The target is a DUF5640 domain-containing protein from Bacillota. Its site is a patch of hydrophobic strand residues, bordered by loops and acidic side chains.

Target sequence: MTLATLLLALVGCGAGNIYGAWQAQAMDGLVFEFEKDGGFSVRQPDDPGNVLRGSYTLVGEAGIEILLEGGEERFSGTYAIASGELVLILSGERQYFSRYRG

The starting binder is a 74-residue helical minibinder: LEELLRIFDYRARILEESGFESPELEEFKRIVEEIKRLAEEGSEEAAEEVERLARYAMFMMFRLILEQGRRQSQ

Modelled complex:
């Protein structure tokens, strides 16, 4: 790890904790990614060039809305992050994710 | 739950209208109907199964959308 990497870690505040890629703990292992610019995507790790895209918005302290591109599928809910685990409650259904580094 | 089921029904319809066919789509539709029947039953056991099936169906829906995209990009 370089010194520049350490500096980036020190600047990382908790405000953007959902940013980045997360892999579902369910058997499908889909990877959800939340970009800082509001982009949302879903892909399979073994076929990463095939991407479902959309957008998301953070609402208040723990609210999130996800809208799939091209469709009318809008999922509203909440999220929580602890110890490298993301828990999303989307439209009432709880989903568990781990950080994805691949 | 009702909003999630509307999303599931909507996506199943869109997939069919695009000409997409697969055994996984038929299974997704079957699971959605099973969720509806269990939700009407109202027992505690049915409610637990509804949560399990709805969680599973949500990921099935994402996979189906991805597979449709793969076929169209050929």

Binder helix 3 lies across the target's Leu30, Phe32, Val42, Leu52, Leu68 and Phe75, while helix 1 meets the target's Glu72, Glu73 and Phe75. All structures and binding changes here are computed, not measured. Each round makes replacements in the working design, the best binder so far, and is judged against it.

## Round 1: position 11

Would Arg11Glu improve the working design?

Result: No, a large predicted setback. In helix 1, Arg11 forms a salt bridge with the target's Glu73. Glutamate puts a like charge there, probably turning attraction into repulsion, and binder Leu4 and Tyr10 also lose packing. Arg11 stays.

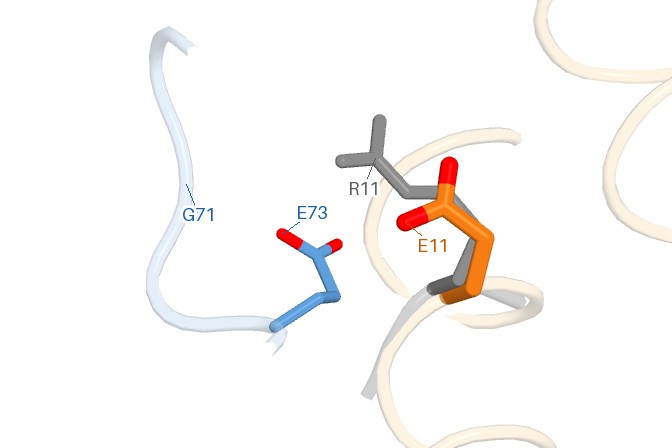
Arg11Glu near target Gly71 and Glu73, with the old side chain gray, the new one orange and target residues blue. Only one of the repeated predictions is pictured each time, with dashes for its possible hydrogen bonds; the text follows the consensus of the predictions, so the two can differ.

## Round 2: positions 62 and 66

What is the verdict on Phe62Leu/Leu66Phe?

Result: Unfavorable, with much weaker predicted binding. In helix 3, Phe62 sits amid the target's hydrophobic patch, and Leu66 lies against target Val42, Arg43 and Asn50 to Leu52. The variant cannot be placed reliably, so its contacts are unknown. Moving the bulky ring may spoil the fit. Both replacements are dropped.

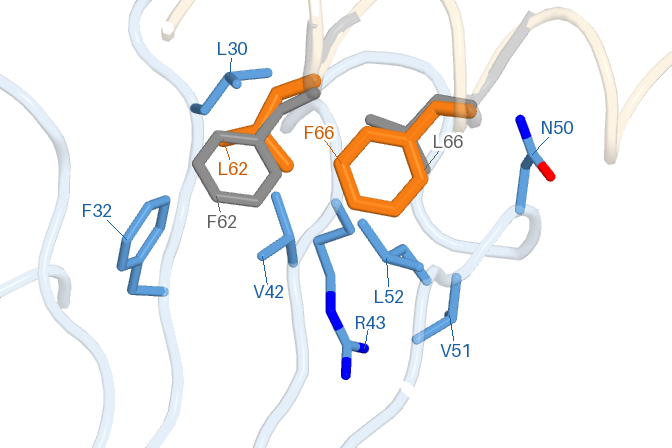
Phe62Leu/Leu66Phe laid onto the earlier design's pose, with target Leu30, Phe32, Val42 and Leu52.

## Round 3: position 65

Is the Ile65Met version a better binder?

Result: No, they are predicted to be on par. Ile65, in helix 3, rests on the target's Leu52. The longer methionine also reaches target Leu68, to no evident benefit. Ile65 stays.

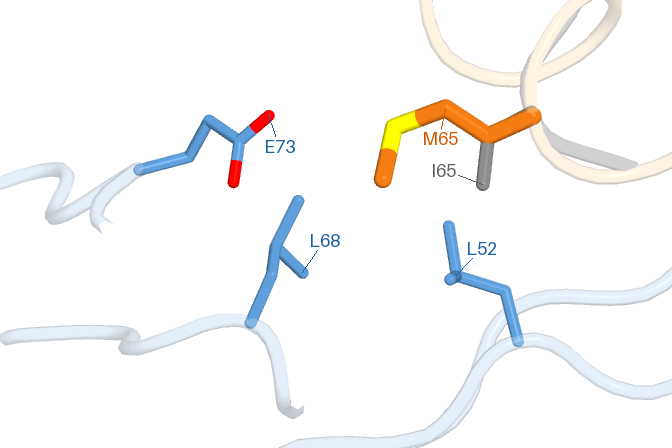
Ile65Met with target Leu52, Leu68 and Glu73.

## Round 4: position 69

Does Gly69Lys push affinity up or down?

Result: Up, in the prediction. Gly69, late in helix 3, only grazes the target's Asn50. Lysine lays its chain against target Val51 and Leu52 and forms a salt bridge with target Glu69. That pairing of packing and charge plausibly explains the gain. Lys69 joins the working design.

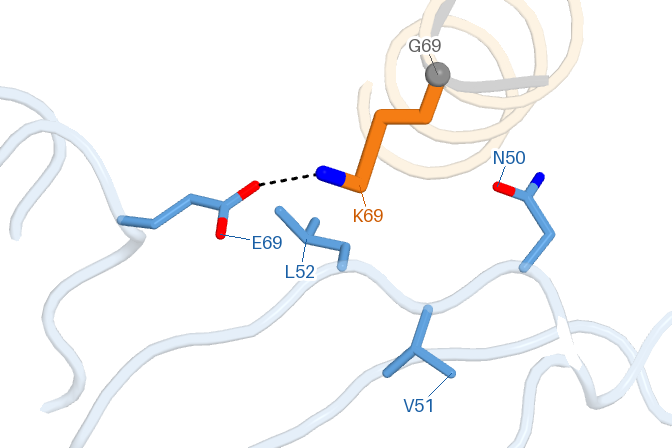
Gly69Lys with target Asn50, Val51, Leu52 and Glu69.

## Round 5: positions 10 and 54

Would switching to Tyr10Met/Ala54Arg be an improvement?

Result: No, a large computed setback. Tyr10 covers the target's Glu72 and Glu73, whereas methionine keeps only Glu72. In helix 3, Arg54 adds a salt bridge to target Glu93, which alanine simply touches, but binder Met58 and Phe59 lose some packing. Either replacement could be responsible, and neither is kept.

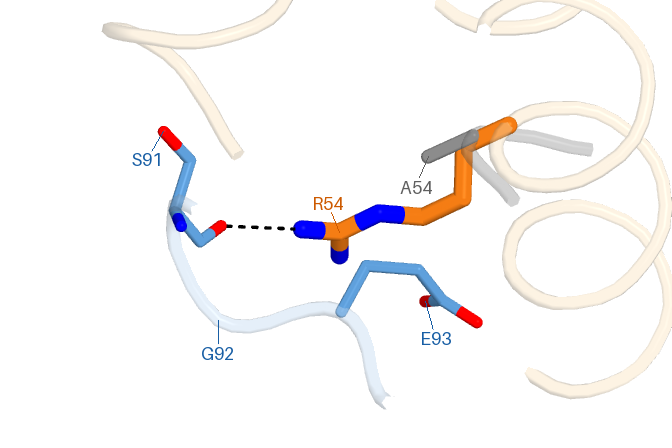
Ala54Arg with target Ser91, Gly92 and Glu93.

## Round 6: positions 58 and 61

How does Met58Phe/Met61Phe fare?

Result: Favorably, as predicted binding improves. Both helix 3 methionines touch the target's Phe75, and both rings keep that contact. Phe58 gains target Phe32 while giving up Glu93, and Phe61 extends to target Leu68 and Glu73. Broad, rigid rings may cover this patch better, though the credit cannot be divided. Both are carried forward.

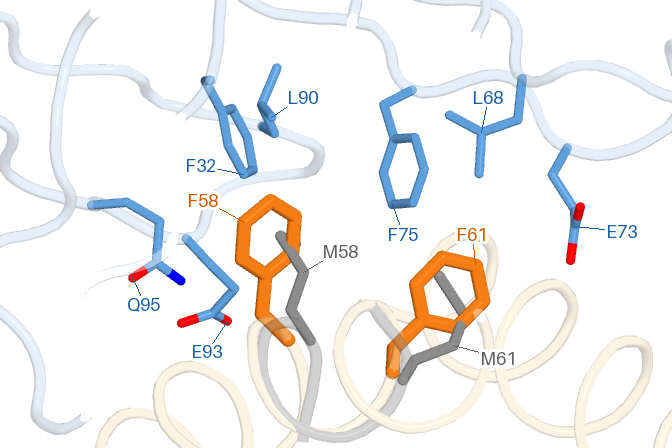
Met58Phe/Met61Phe with target Phe32, Leu68, Glu73, Phe75 and Leu90.

## Round 7: position 55

Does Arg55Ser make a better binder?

Result: No, the two are modelled as on par. Arg55, in helix 3, leans on the target's Gln95, and serine hydrogen-bonds to it instead. The exchange seems even, and Arg55 stays.

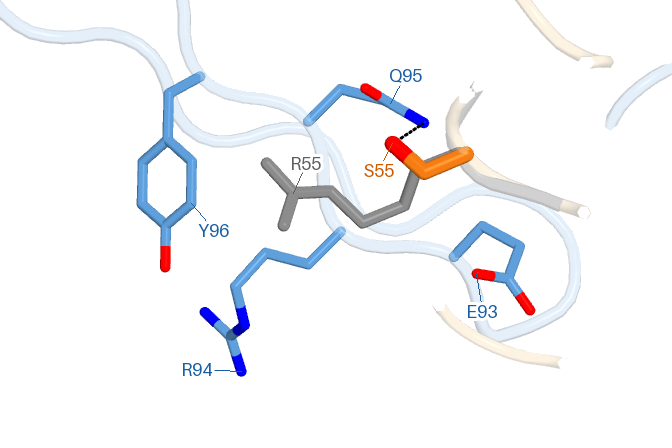
Arg55Ser with target Glu93, Arg94, Gln95 and Tyr96.

## Round 8: position 62

Which way does Phe62Tyr move affinity?

Result: Down, by prediction. Tyrosine keeps the phenylalanine's hydrophobic partners and adds the target's Leu30, so lost contacts are not the explanation. Its hydroxyl probably pays a price for burial without a hydrogen-bond partner. Phe62 stays.

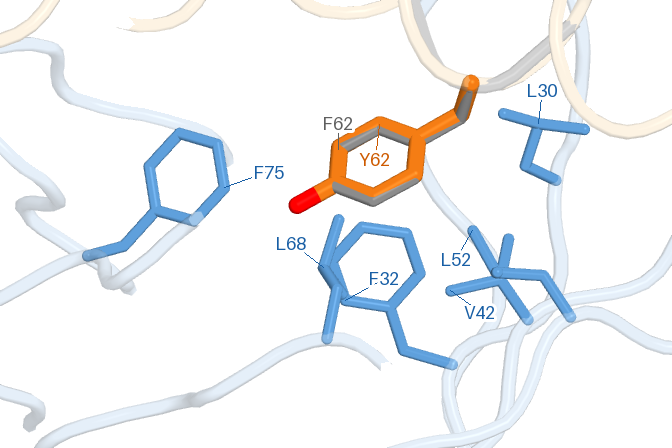
Phe62Tyr with target Leu30, Phe32, Val42, Leu52, Leu68 and Phe75.

## Round 9: positions 32 and 55

Would Val32Ile/Arg55Ser improve on the working design?

Result: No, it is a lateral change in predicted binding. Binder position 32, in helix 2, has no lasting target contact with either side chain. Ser55 again hydrogen-bonds to the target's Gln95, and now also to Glu93 through a backbone bond, without apparent gain. Neither is kept.

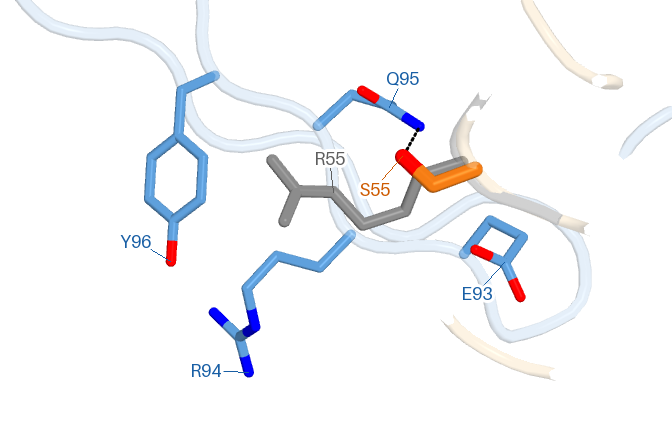
Arg55Ser with target Glu93 to Tyr96.

## Round 10: position 47

What is the verdict on Ala47Leu?

Result: Neutral, with predicted binding essentially unchanged. Neither side chain at this helix 3 position stays in touch with the target, so the extra bulk presumably has nothing to engage. Ala47 stays.

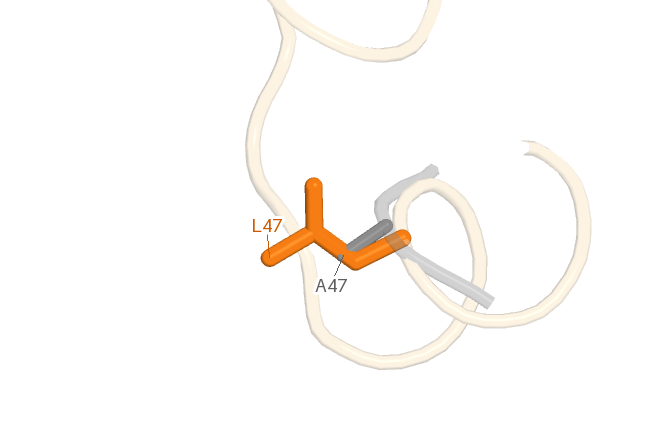
Ala47Leu, with no target residue close enough to be drawn.

## Round 11: positions 54 and 61

Is the Ala54Lys/Phe61Arg version a better binder?

Result: No, it is predicted to be far poorer. Lys54 forms a salt bridge with the target's Glu93, and Arg61 with Glu73. However, position 61 loses target Leu68, and binder Phe58 loses target Phe32. New charge pairs apparently cannot repay the lost hydrophobic packing. Both replacements are dropped.

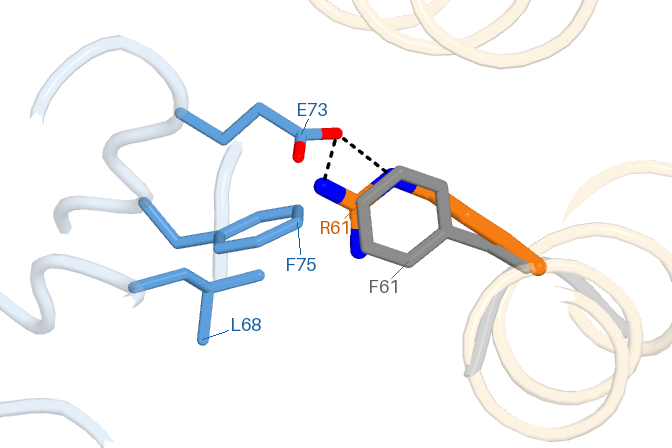
Phe61Arg with target Leu68, Glu73 and Phe75.

## Round 12: positions 59 and 63

Does Phe59Ala/Arg63His raise or lower affinity?

Result: It raises predicted affinity. In helix 3, Phe59 covers the target's Ala24, Ala26, Phe32, Gln95 and Phe97, while alanine touches just Met27. His63 gives up arginine's salt bridge with target Asp28, but hydrogen-bonds to the Met27 backbone and reaches Gln44.

Nearby, binder Phe58 trades target Phe32 for Met27 and Glu93, and binder Arg55 leaves Gln95 for a salt bridge with Glu93. Smaller side chains may let the helix settle against the target's Met27 loop, though neither is tested alone. Both are carried forward.

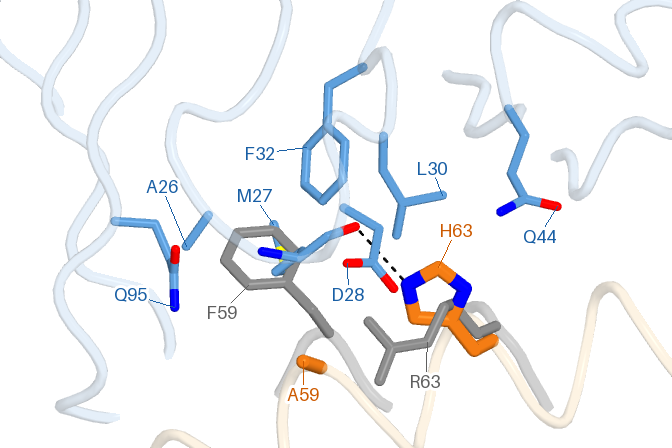
Phe59Ala/Arg63His with target Ala26, Met27, Asp28, Phe32 and Gln44.

## Round 13: position 69

Would Lys69Arg be a step forward?

Result: No, the prediction shows a sideways move. Arginine keeps the salt bridge with the target's Glu69, losing Leu52 but hydrogen-bonding to the Val51 backbone. Either long, positive side chain seems to serve. Lys69 stays.

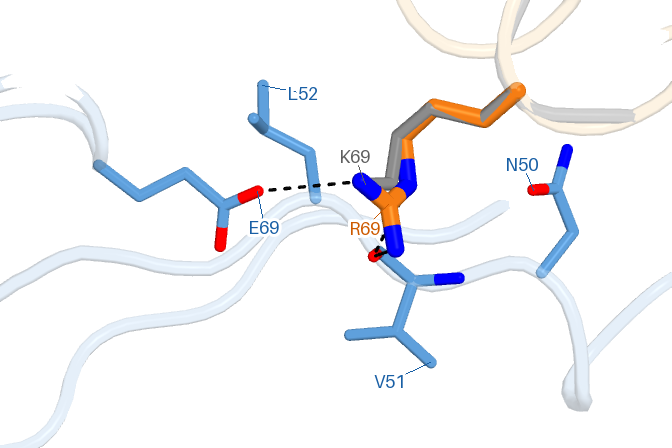
Lys69Arg with target Asn50, Val51, Leu52 and Glu69.

## Round 14: positions 3 and 58

How does Glu3Lys/Phe58Tyr fare?

Result: Unfavorably, with weaker computed binding. Glu3, in helix 1, merely brushes the target, and lysine makes no sustained contact. Tyr58 loses target Met27 and Gln95, and binder Arg55 loses its salt bridge. The added hydroxyl is the likelier cause, though it is not isolated. Neither is kept.

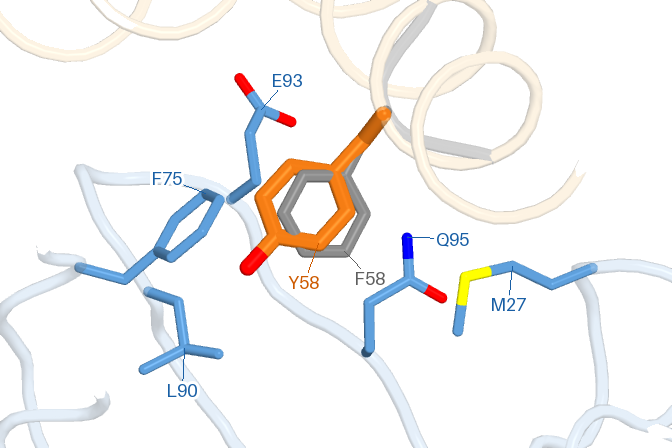
Phe58Tyr with target Met27, Phe75, Leu90, Glu93 and Gln95.

## Round 15: positions 61 and 62

Does Phe61Arg/Phe62Thr give a better binder?

Result: No, a far poorer one is predicted. Arg61 again gains a salt bridge with the target's Glu73 and loses Leu68. Small, polar Thr62 retains only target Leu30. Removing both rings probably leaves the hydrophobic patch poorly covered, and both phenylalanines stay.

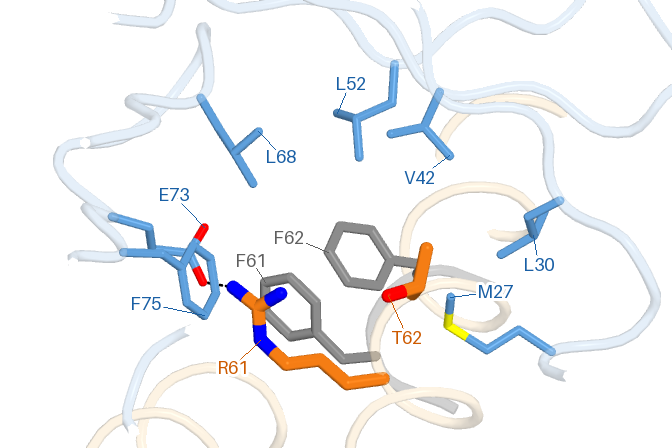
Phe61Arg/Phe62Thr with target Leu30, Val42, Leu52, Leu68, Glu73 and Phe75.

## Round 16: positions 3 and 66

Does Glu3Asp/Leu66Ile push affinity up or down?

Result: Neither direction, the prediction suggests. Asp3 makes no lasting contact. Ile66 keeps the target's Arg43 and gains Val42 but releases Asn50 to Leu52. Binder Ser73 now hydrogen-bonds to target Asn50, perhaps compensating. The working design is unchanged.

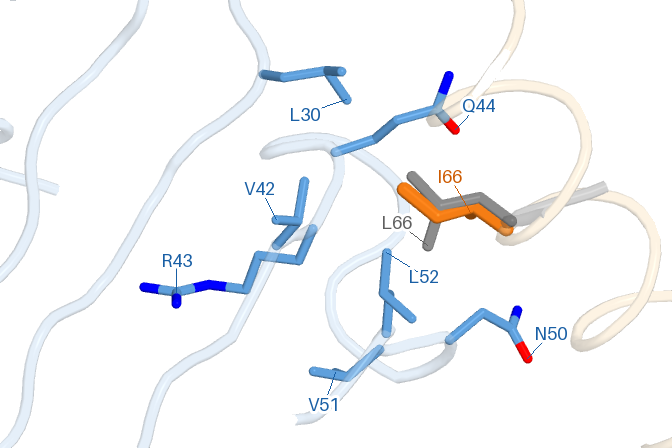
Leu66Ile with target Val42, Arg43, Asn50, Val51 and Leu52.

## Round 17: positions 3 and 11

Would Glu3Ser/Arg11Leu improve the working design?

Result: No, a large predicted setback. Ser3 only skims the target's Ser91. Leu11 loses hold of target Glu73, and although binder Arg6 takes up a salt bridge there, Leu4 and Tyr10 lose packing. Together with round 1, this suggests that Arg11 anchors helix 1. Both replacements are dropped.

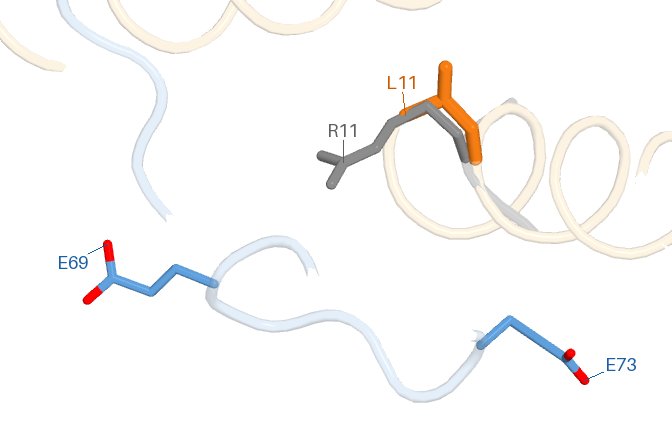
Arg11Leu with target Glu69 and Glu73.

## Round 18: positions 55 and 58

What is the verdict on Arg55Asn/Phe58Met?

Result: Neutral, with predicted binding about the same. Asn55 loses the salt bridge with the target's Glu93, and Met58 keeps only target Phe75 and Glu93. The thinner contacts do not explain the tie, which hints that Phe61 matters more than Phe58 in round 6. Neither replacement is kept.

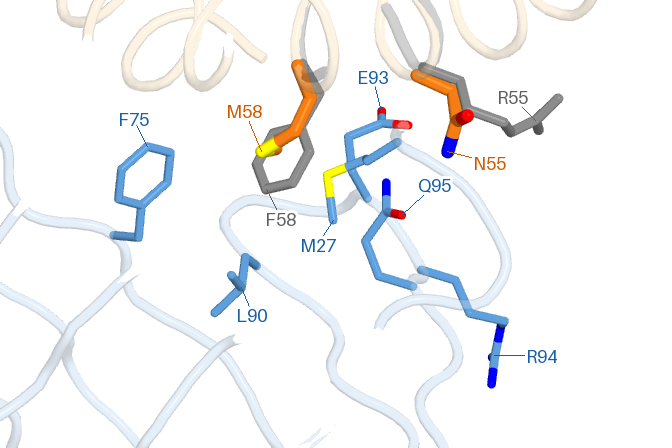
Arg55Asn/Phe58Met with target Met27, Phe75, Leu90, Glu93 and Gln95.

## What this target wants

The best design carries Met58Phe/Phe59Ala/Met61Phe/Arg63His/Gly69Lys. It is predicted to bind far better than the starting binder, with a confidently modelled interface.

Final sequence: LEELLRIFDYRARILEESGFESPELEEFKRIVEEIKRLAEEGSEEAAEEVERLARYAFAMFFHLILEQKRRQSQ

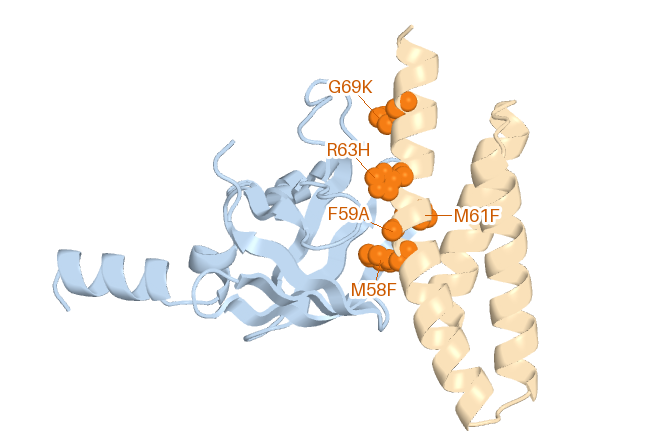
The final complex, with the target pale blue, the binder pale orange and side chains that differ from the start as orange spheres.

The predictions favor a hydrophobic face on binder helix 3, with phenylalanines at 61 and 62 over the target's Leu52, Leu68 and Phe75. Phenylalanine or methionine can serve at binder position 58, isoleucine or methionine at 65, and leucine or isoleucine at 66. Small Ala59 with His63 suits the target's Met27 loop.

At the edges, they favor binder Arg11 facing target Glu73 and lysine or arginine at binder position 69 facing target Glu69. In helix 1, Leu4, Ile7 and Tyr10 supply supporting packing. Binder position 55 is tolerant, and the conservative changes at 32 and 47 make little difference.

The predictions argue against an acidic or neutral replacement for Arg11, a hydroxyl or smaller side chain at 62 and, less certainly, tyrosine at 58. Positive residues at 54 or 61 appear only in pairs that fare badly despite new salt bridges, so add charge only where it leaves the hydrophobic packing intact.